Substitutions in a minibinder against DnaJ

The target was a gammaproteobacterial protein annotated as the molecular chaperone DnaJ, possibly a single domain of it.

Target sequence: MWNNPLKAPVLSILRDSPGGLTEYELIRRLEADQASFPDAGEDAGLALFRKHFMVMNALYQLQDSLIGDGFYLAISPLSIRLEAAGDRGGRLPAHGPDARLREYYLDGSRLMQTSAADVERLLAGFWEHYLAIGKRAEAFRALGLEGDEDWAAVQQAYRRLAARHHPDRGGEPAEFIAIREAYEILSRTRPPDGA

The site was a largely helical surface of aromatic and aliphatic side chains, bordered by charged ones. The binder, a 79-residue minibinder, met it mainly through its third helix.

Starting binder sequence: MATLEEAIRKFPDFEERVMSGDDGSPLTDEEVFELMKKYEEEVREILEDIDIDDFDAFFLLEVPFLMLMMALEERRRRR

A model of the two together, with the target as the first chain:
């Protein structure tokens, strides 16, 4: 876990905001206090992603430390709030979306390896990605895969099936189209590798 | 345990709702915020019982708000 310089100023703002605040308000407060954010040059999308990531990383690191002090830090984009831990028993969720978001934002490689092009792809194609996610399991099955394969394995399966079912080799056009559509779904929903 | 594919069918259709209101007029910033709050609450509840990876959680729950924050930043810089 690398040291995030935003933890102290974030905690100070949270204590001064007992009703909570949005992530956008938190970023604006940190900027007004001249907090140091990573340099992204002139790319607005990368700059926003890096500010977002640094703030979320600080929040999840604070969540870990505050639960031991009897406080639960509730984290969502529109409501970031300190709460008394109450009957949570000093435990953070081990499953569900909150646990997965913690994993994402505590992984510093996401910050280091996400390029401006990666961010542009996420923001420009969000609705297309969103609609395609629901079809991933079917797409893996159409390529004869289980769903845990790496990208190289997906590409290899596609090449084998496309060659086997190609219309030039007497394959059924509907099967060839289905194989290609499955590959496009998996390509569109492929997580960024980072740079 | 439900799959992500099955759960996506229950997700709200926010693209159409965010583009226009019931009468076709553009939504105000406040109306967009309330729809996005409802989106986040509904999607988070659906995802509670689903095994997804960390990138999927980020993509489904945070990227819409990154898009919103970028729009807010553009408005602020134009003032």
């Amino acid at each position: 876990m690398w040291n995030n310089p935003l933890k102290a100023p974030v905690l100070s703002i949270l204590r001064d905001s007992p009703g909570g605040l949005t992530e956008y308000e938190l970023i604006r407060r940190l900027e007004a206090d001249q907090a140091s954010f990573p340099d992204a040059g002139e790319d607005a999308g990368l700059a926003l992603f890096r500010k977002h990531f640094m703030v979320m990383n600080a929040l999840y690191q604070l969540q870990d430390s505050l639960i031991g002090d009897g406080f639960y830090l509730a984290i969502s984009p529109l409501s970031i709030r300190l709460e008394a831990a109450g009957d949570r028993g000093g435990r953070l969720p081990a499953h569900g979306p909150d646990a997965r978001l913690r994993e994402y934002y505590l992984d510093g490689s996401r910050l280091m390896q996400t390029s401006a092009a990666d961010v542009e792809r996420l923001l420009a194609g969000f609705w297309e990605h969103y609609l395609a996610i629901g079809k991933r399991a079917e797409a893996f099955r159409a390529l004869g895969l289980e769903g845990d394969e790496d990208w190289a394995a997906v590409q290899q399966a596609y090449r084998r099936l496309a060659a086997r079912h190609h219309p030039d080799r007497g394959g059924e056009p509907a099967e060839f189209i289905a194989i290609r559509e499955a590959y496009e779904i998996l390509s569109r929903t492929r997580p960024p590798d980072g740079a | 345990m439900a799959t992500l594919e099955e759960a996506i069918r229950k997700f709200p259709d926010f693209e159409e709702r965010v583009m226009s209101g019931d009468d076709g007029s553009p939504l105000t910033d406040e109306e967009v915020f309330e729809l996005m709050k409802k989106y986040e609450e509904e999607v988070r509840e659906i995802l509670e019982d689903i095994d997804i990876d960390d990138f999927d959680a980020f993509f489904l729950l945070e990227v819409p708000f990154l898009m919103l924050m970028m729009a807010l930043e553009e408005r602020r810089r134009r003032r």

Nothing was measured at the bench: all structures were computed, and each effect was judged from the predicted interface. Every round was built on, and compared with, the best design so far, called the parent. Substitutions always refer to the binder.

Round 1 paired R44Y in helix 2 with D54S in helix 3. R44 had formed a salt bridge with target D98, and D54 one with target R110, close to the like charge of target E103. Predicted binding was essentially unchanged, and the parent stayed. Both new side chains hydrogen-bonded to the former salt-bridge partners, which may have made up for the lost charge pairs.

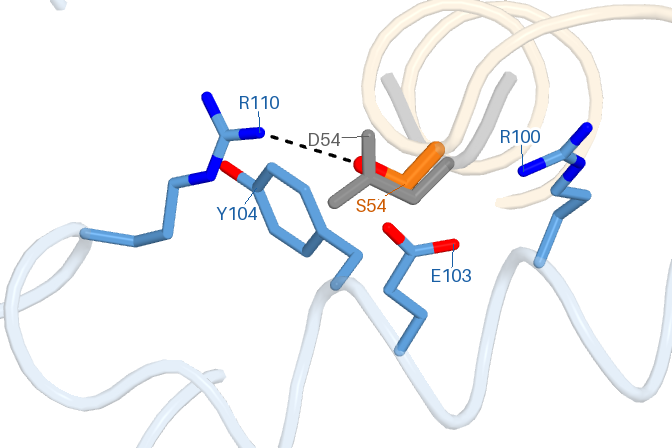
D54S beside target R100, E103, Y104 and R110, with the old side chain gray, the new one orange and target residues blue. Only one of the repeated predictions is pictured each time, with dashes for its possible hydrogen bonds; only those that persist from model to model count as bonds in the text.

Round 2 tried F11I and L66H. In helix 1, F11 had rested on target Y130; in helix 3, L66 had touched target L48 and H52. The pair was predicted to weaken binding. I11 found no stable partner, while H66 sat among target L48, F49 and L123, a greasy setting that probably suited a polar ring poorly.

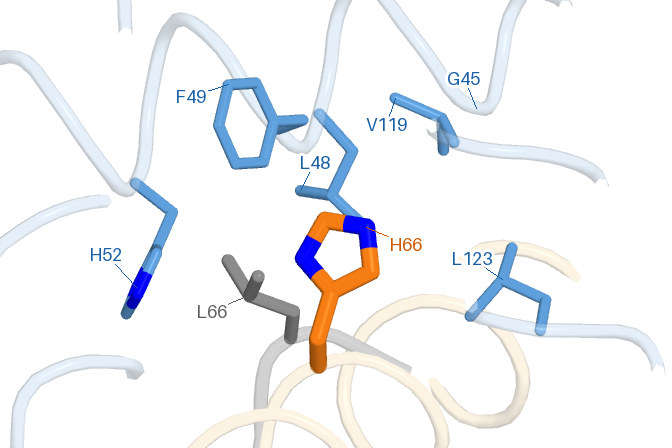
L66H among target L48, F49, H52 and L123, with the old binder overlaid on the new pose.

In round 3, A57V and F59V both altered helix 3. A57 had lain against target R100 and L101, and F59 had spanned target L122, F126, H129 and I133. This variant underperformed by a wide margin in silico. V59 reached only target F126. V57 added target P97, but binder D54 swapped its salt bridge from target R110 to R100. Lost aromatic coverage and crowding at 57 were both plausible causes.

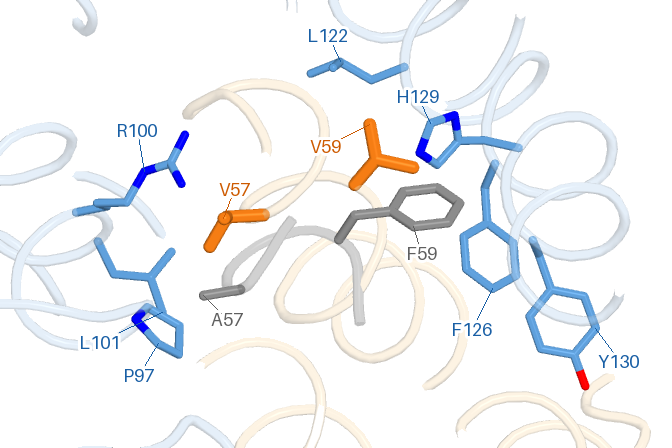
F59V and A57V near target P97, R100, L101, L122 and F126.

Round 4 added a hydroxyl to each of two rings, with F58Y and F59Y. F58 had nestled among target F49, Y104, Y105 and L122, with F59 on the neighboring patch around target F126. Binding was predicted to weaken. Y58 lost target F49, and Y59 hydrogen-bonded to the backbone of target G125 and F126 while giving up L122, H129 and I133. The polar bonds apparently did not repay the lost packing.

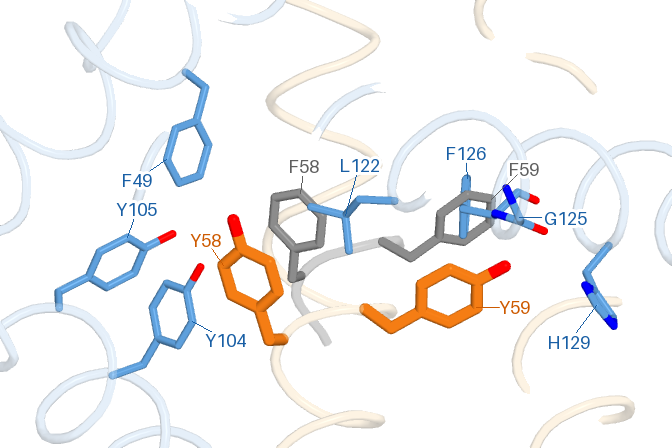
F59Y and F58Y with target F49, Y104, Y105, L122, G125 and F126.

E15L and M69V made up round 5. Helix 1's E15 had touched target W127, and helix 3's M69 had touched target E23, Y24 and L48. The variant drew level with the parent in silico and was not kept. L15 still met target W127, and V69 held target Y24 and L48, so the main packing seemed to survive.

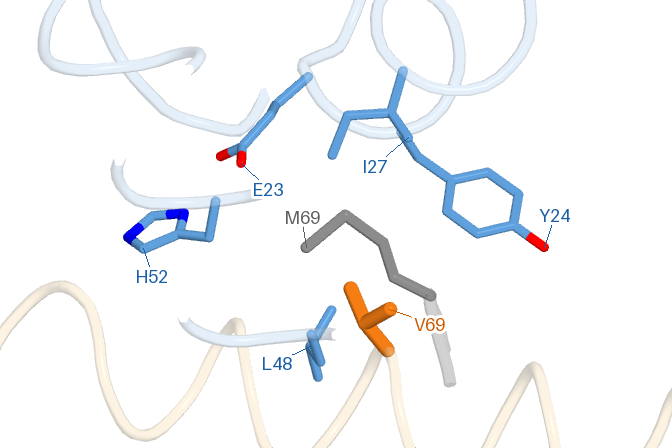
M69V beside target E23, Y24, I27 and L48.

Round 6 combined D54W, at the residue paired with target R110, and M69L, at the one lying on target E23, Y24 and L48. The design underperformed in silico. W54 spread over target R100, Y104, R110, P191 and A195 but could form no salt bridge, and binder F55 left target L122. Since L69 kept the same partners as the tolerated valine, the tryptophan was the likelier cause.

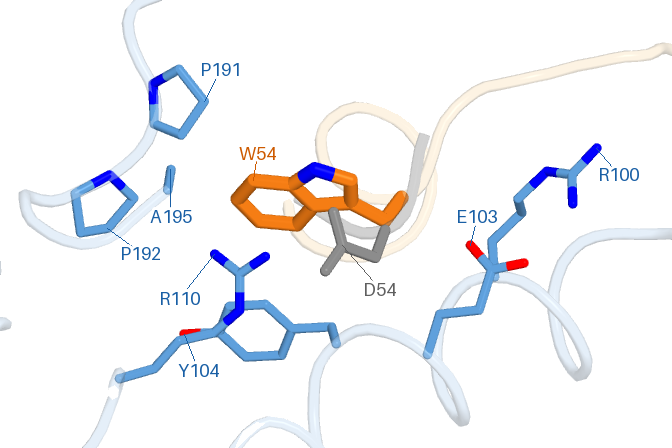
D54W with target R100, Y104, R110, P191 and A195.

Round 7 introduced E5W and P64A. E5, in helix 1, had been near the like-charged target E138, and P64, in helix 3, had leaned on target F126. Predicted binding weakened sharply. The complex could not be modelled reliably, leaving no contacts to explain the result.

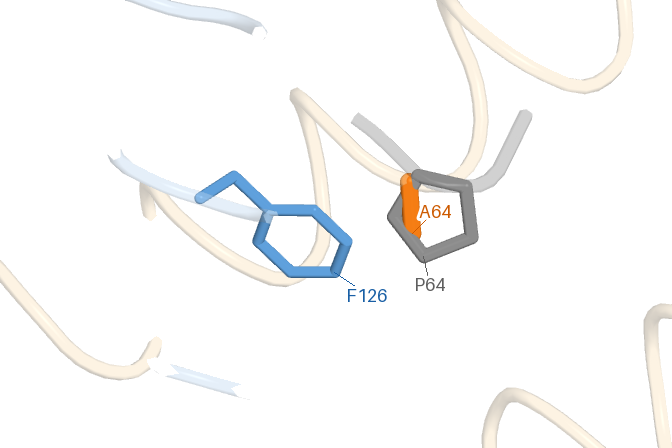
P64A and target F126.

Round 8 made two helix 1 substitutions, P12F and E15Q. P12 had lacked a lasting target contact, whereas E15 had rested on target W127. The pair was predicted to strengthen binding and became the parent. F12 only grazed target Y130, and Q15 stayed on W127. Elsewhere, binder M36 gained target L78 and binder V63 gained target L122, though binder F59 lost target H129 and I133. Removing a proline may have steadied the helix, but neither substitution was tested alone.

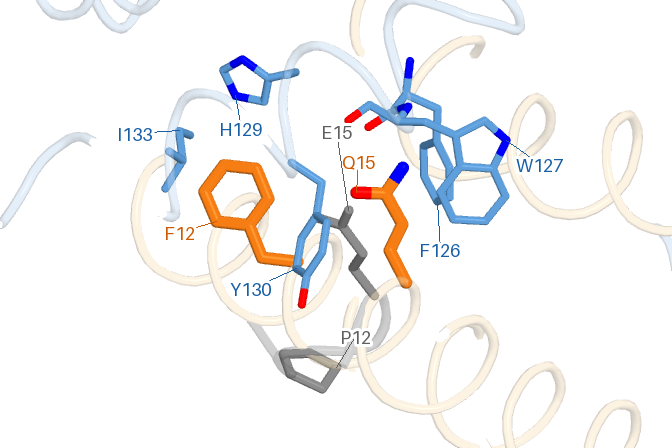
P12F and E15Q near target W127 and Y130, with the old binder overlaid on the new pose.

Round 9 applied R44E and F55W to that parent. R44 had bonded to target D98 and the backbone of target I75, and helix 3's F55 had touched target L122. The result fell far short of the parent in silico. E44 put a negative charge beside target D98, and W55 merely brushed target R110 and L122. Repulsion and an ill-fitting ring could each have contributed.

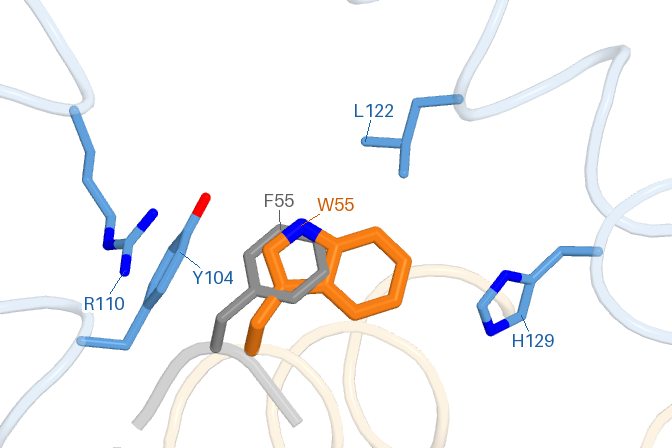
F55W near target Y104, R110 and L122.

F11D and L61R followed in round 10. In this parent F11 lay on target F126, and L61, in helix 3, on target L101. The substitutions were predicted to weaken binding greatly. No dependable pose emerged, so the cost of placing charges at two hydrophobic contacts remained a guess.

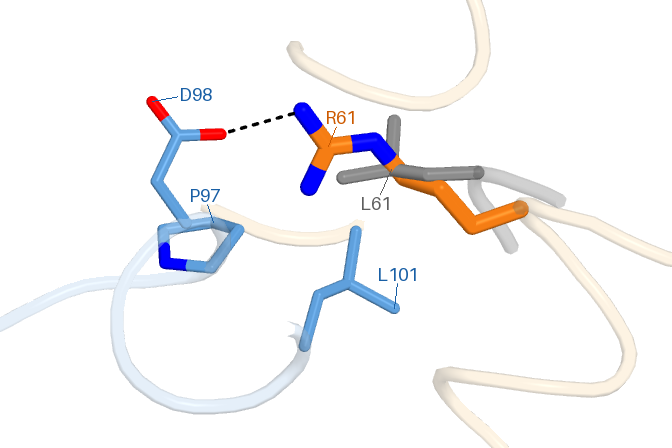
L61R with target P97, D98 and L101.

Round 11 tested E48A in helix 2 and L60F in helix 3. E48 had touched target P97 near the like charge of D98, while L60 had no consistent partner in this parent. The variant outperformed in silico and was carried forward. A48 made only faint contact with target P97, and F60 settled on target Y130. In helix 1, E5 gained target A137 and I8 gained target I133. Relieved repulsion, added aromatic packing or both could have accounted for the gain.

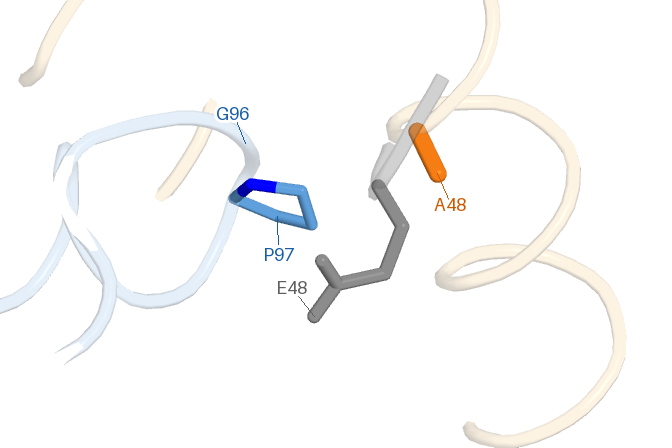
E48A beside target G96 and P97.

Round 12 brought E5K and D54P. By now E5 touched target A137 and formed a salt bridge with target R141, while D54 remained paired with target R110. Weaker binding was predicted. K5 held no stable contact, and P54 lay against target R100, E103 and Y104. The loss of both salt bridges, with no polar bond at either position to replace them, was a likely reason.

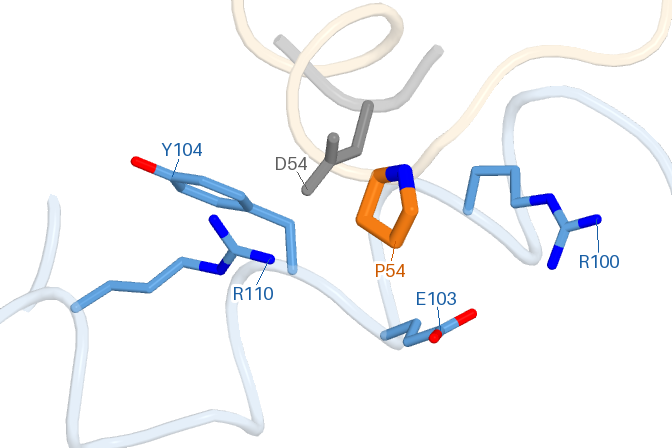
D54P with target R100, E103, Y104 and R110.

Round 13 changed helix 1 with I8M and F14L. I8 had touched target Y130 and I133; F14 had no regular target partner. The pair underperformed in silico. M8 kept only target Y130, L14 remained unengaged, and binder E5 lost target A137 and R141, suggesting that the start of the helix had loosened from the target.

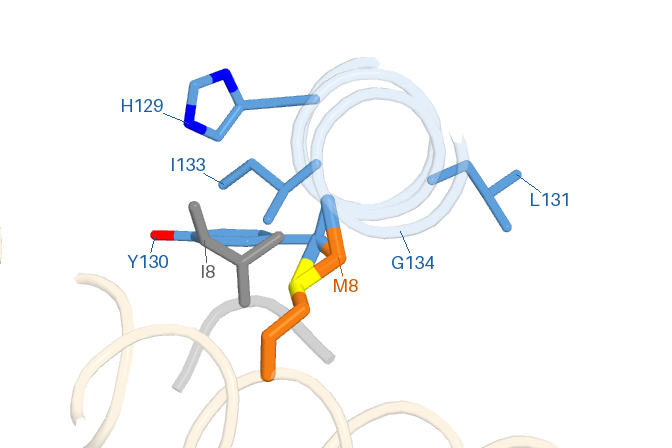
I8M near target H129, Y130 and I133.

In round 14 the substitutions were F59E and E62D, both in helix 3. F59 had covered target L122, W127 and Y130, and E62 had lain against target H52 and Y105, near the like-charged E23. They were predicted to weaken binding. D62 hydrogen-bonded to target H52 and Y105, but E59 scarcely reached target F126. As with valine and tyrosine at 59, lost hydrophobic coverage was a plausible cost.

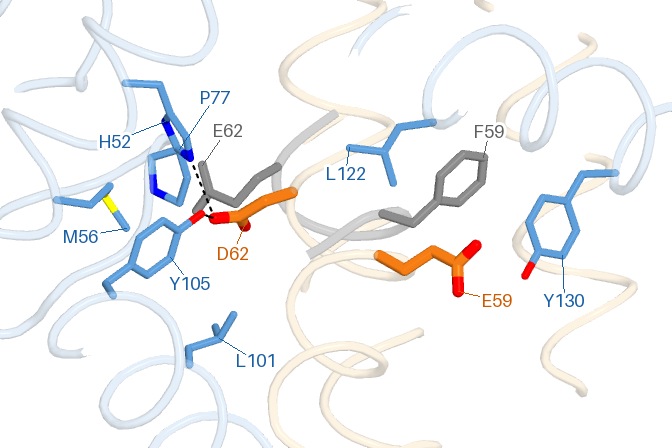
E62D and F59E with target H52, Y105, L122 and Y130.

Round 15 altered adjacent residues with D54F and F55M. D54 had held its bridge to target R110, and F55 had fitted among target R110, L122, W127 and Y130. The design underperformed heavily in silico. F54 lay on target R100, L101 and Y104, and M55 had no persistent contact. The start of helix 3 appeared to have lost a polar anchor and an aromatic one together.

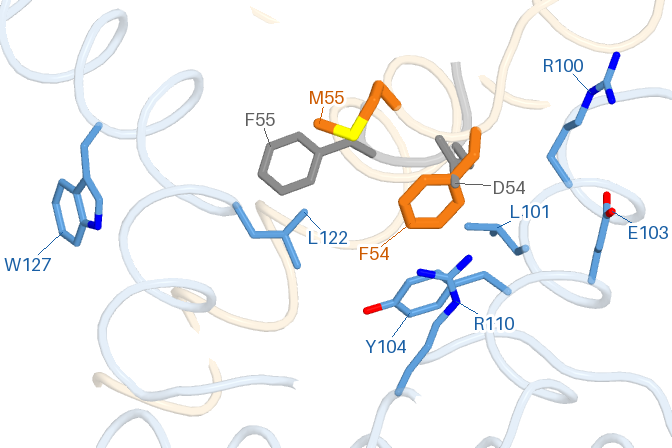
D54F and F55M among target R100, Y104, R110, L122 and W127.

Round 16 paired E5Y with F11M. E5 had engaged target A137 and R141, and F11 had rested on target G125. Predicted binding weakened. Y5 moved to target P191 and M11 to target F126, while binder Q15 lost its hydrogen bond to the backbone of target A124. The new packing probably did not offset the missing polar links.

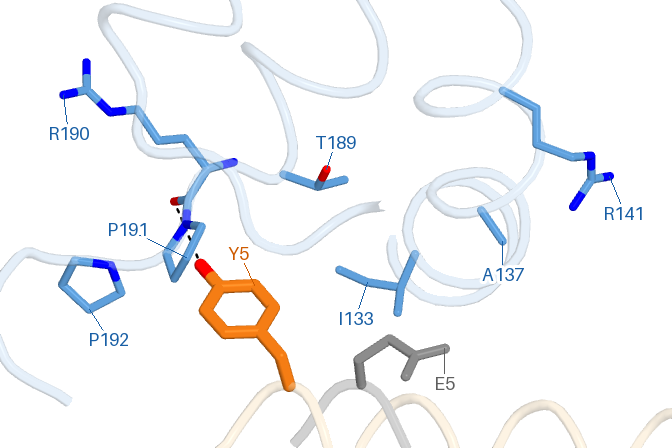
E5Y near target A137, R141 and P191.

Round 17 tried R44L, at the partner of target D98, and E62W, at the residue against target H52 and Y105. The model predicted much weaker binding. It gave no trustworthy placement of the binder, so neither a lost salt bridge nor crowding by tryptophan could be confirmed as the cause.

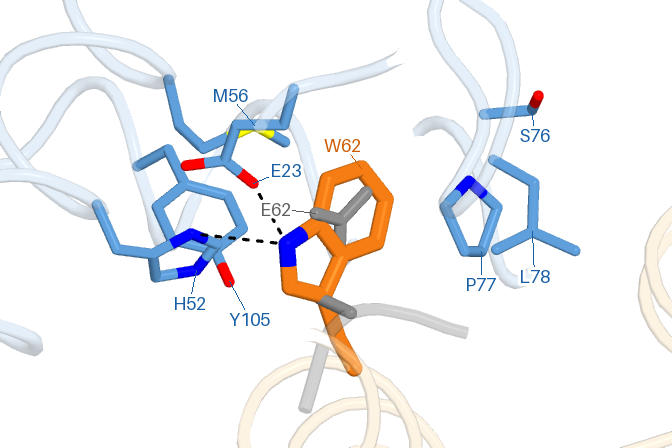
E62W with target E23, H52, P77 and Y105.

Round 18 combined I8M and F55E. I8 had met target Y130 and I133, and F55 had met target R110, L122, W127 and Y130. The variant badly underperformed in silico. The pose shifted, M8 moved to target H129, and E55 formed a salt bridge with target R110 but left the hydrophobic residues. As with tryptophan and methionine at 55, the phenylalanine's fit seemed hard to replace.

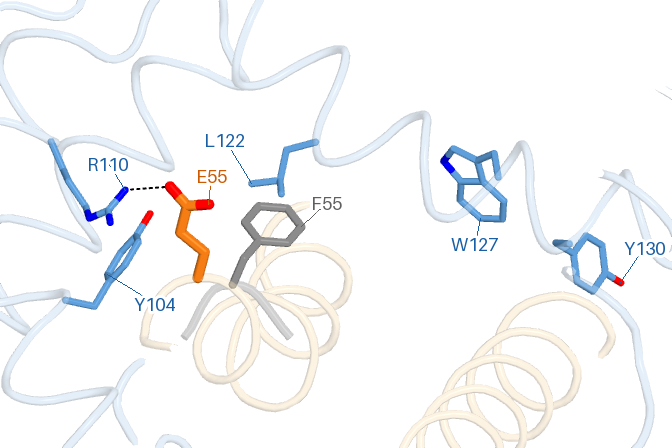
F55E beside target R110, L122, W127 and Y130.

The best design overall was the one from round 11, carrying P12F, E15Q, E48A and L60F. It far outperformed the start in silico, and its interface was predicted with confidence.

Final binder sequence: MATLEEAIRKFFDFQERVMSGDDGSPLTDEEVFELMKKYEEEVREILADIDIDDFDAFFFLEVPFLMLMMALEERRRRR

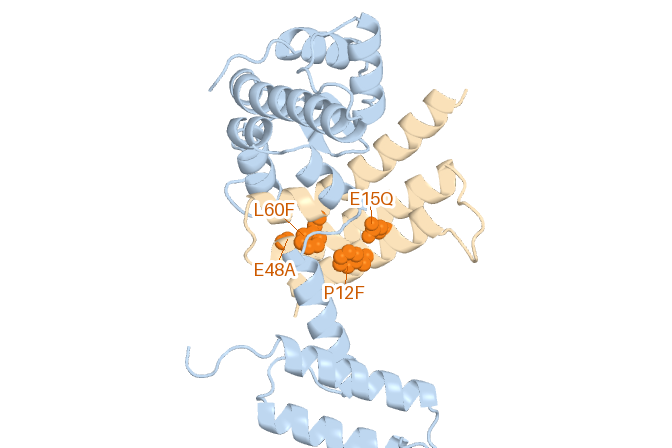
The whole final complex, with the target pale blue, the binder pale orange and side chains that differ from the start as orange spheres.

Because substitutions came in pairs, preferences at single positions were inferences. The predictions favored a phenylalanine-rich helix 3: binder F55 and F59 on target L122, W127 and Y130, binder F58 among target F49, Y104, Y105 and L122, and binder F60 on target Y130. Nonpolar binder A57, L61 and L66 extended this face, and position 69 accepted methionine or valine against target Y24 and L48. In helix 1, the favored design had I8, F11, F12 and Q15 along the target stretch from A124 to I133.

Around that core, the predictions favored complementary polar groups: binder E5 toward target R141, binder R44 toward target D98 and binder D54 toward target R110, with hydrogen-bonding tyrosine and serine tolerated together at 44 and 54. They also favored keeping binder E62 against target H52 and Y105. They disfavored acids near target D98, aromatics or proline at binder position 54, charges at hydrophobic contacts, and every replacement tried for binder F11, F55, F58 or F59, even those that gained a hydrogen bond or salt bridge.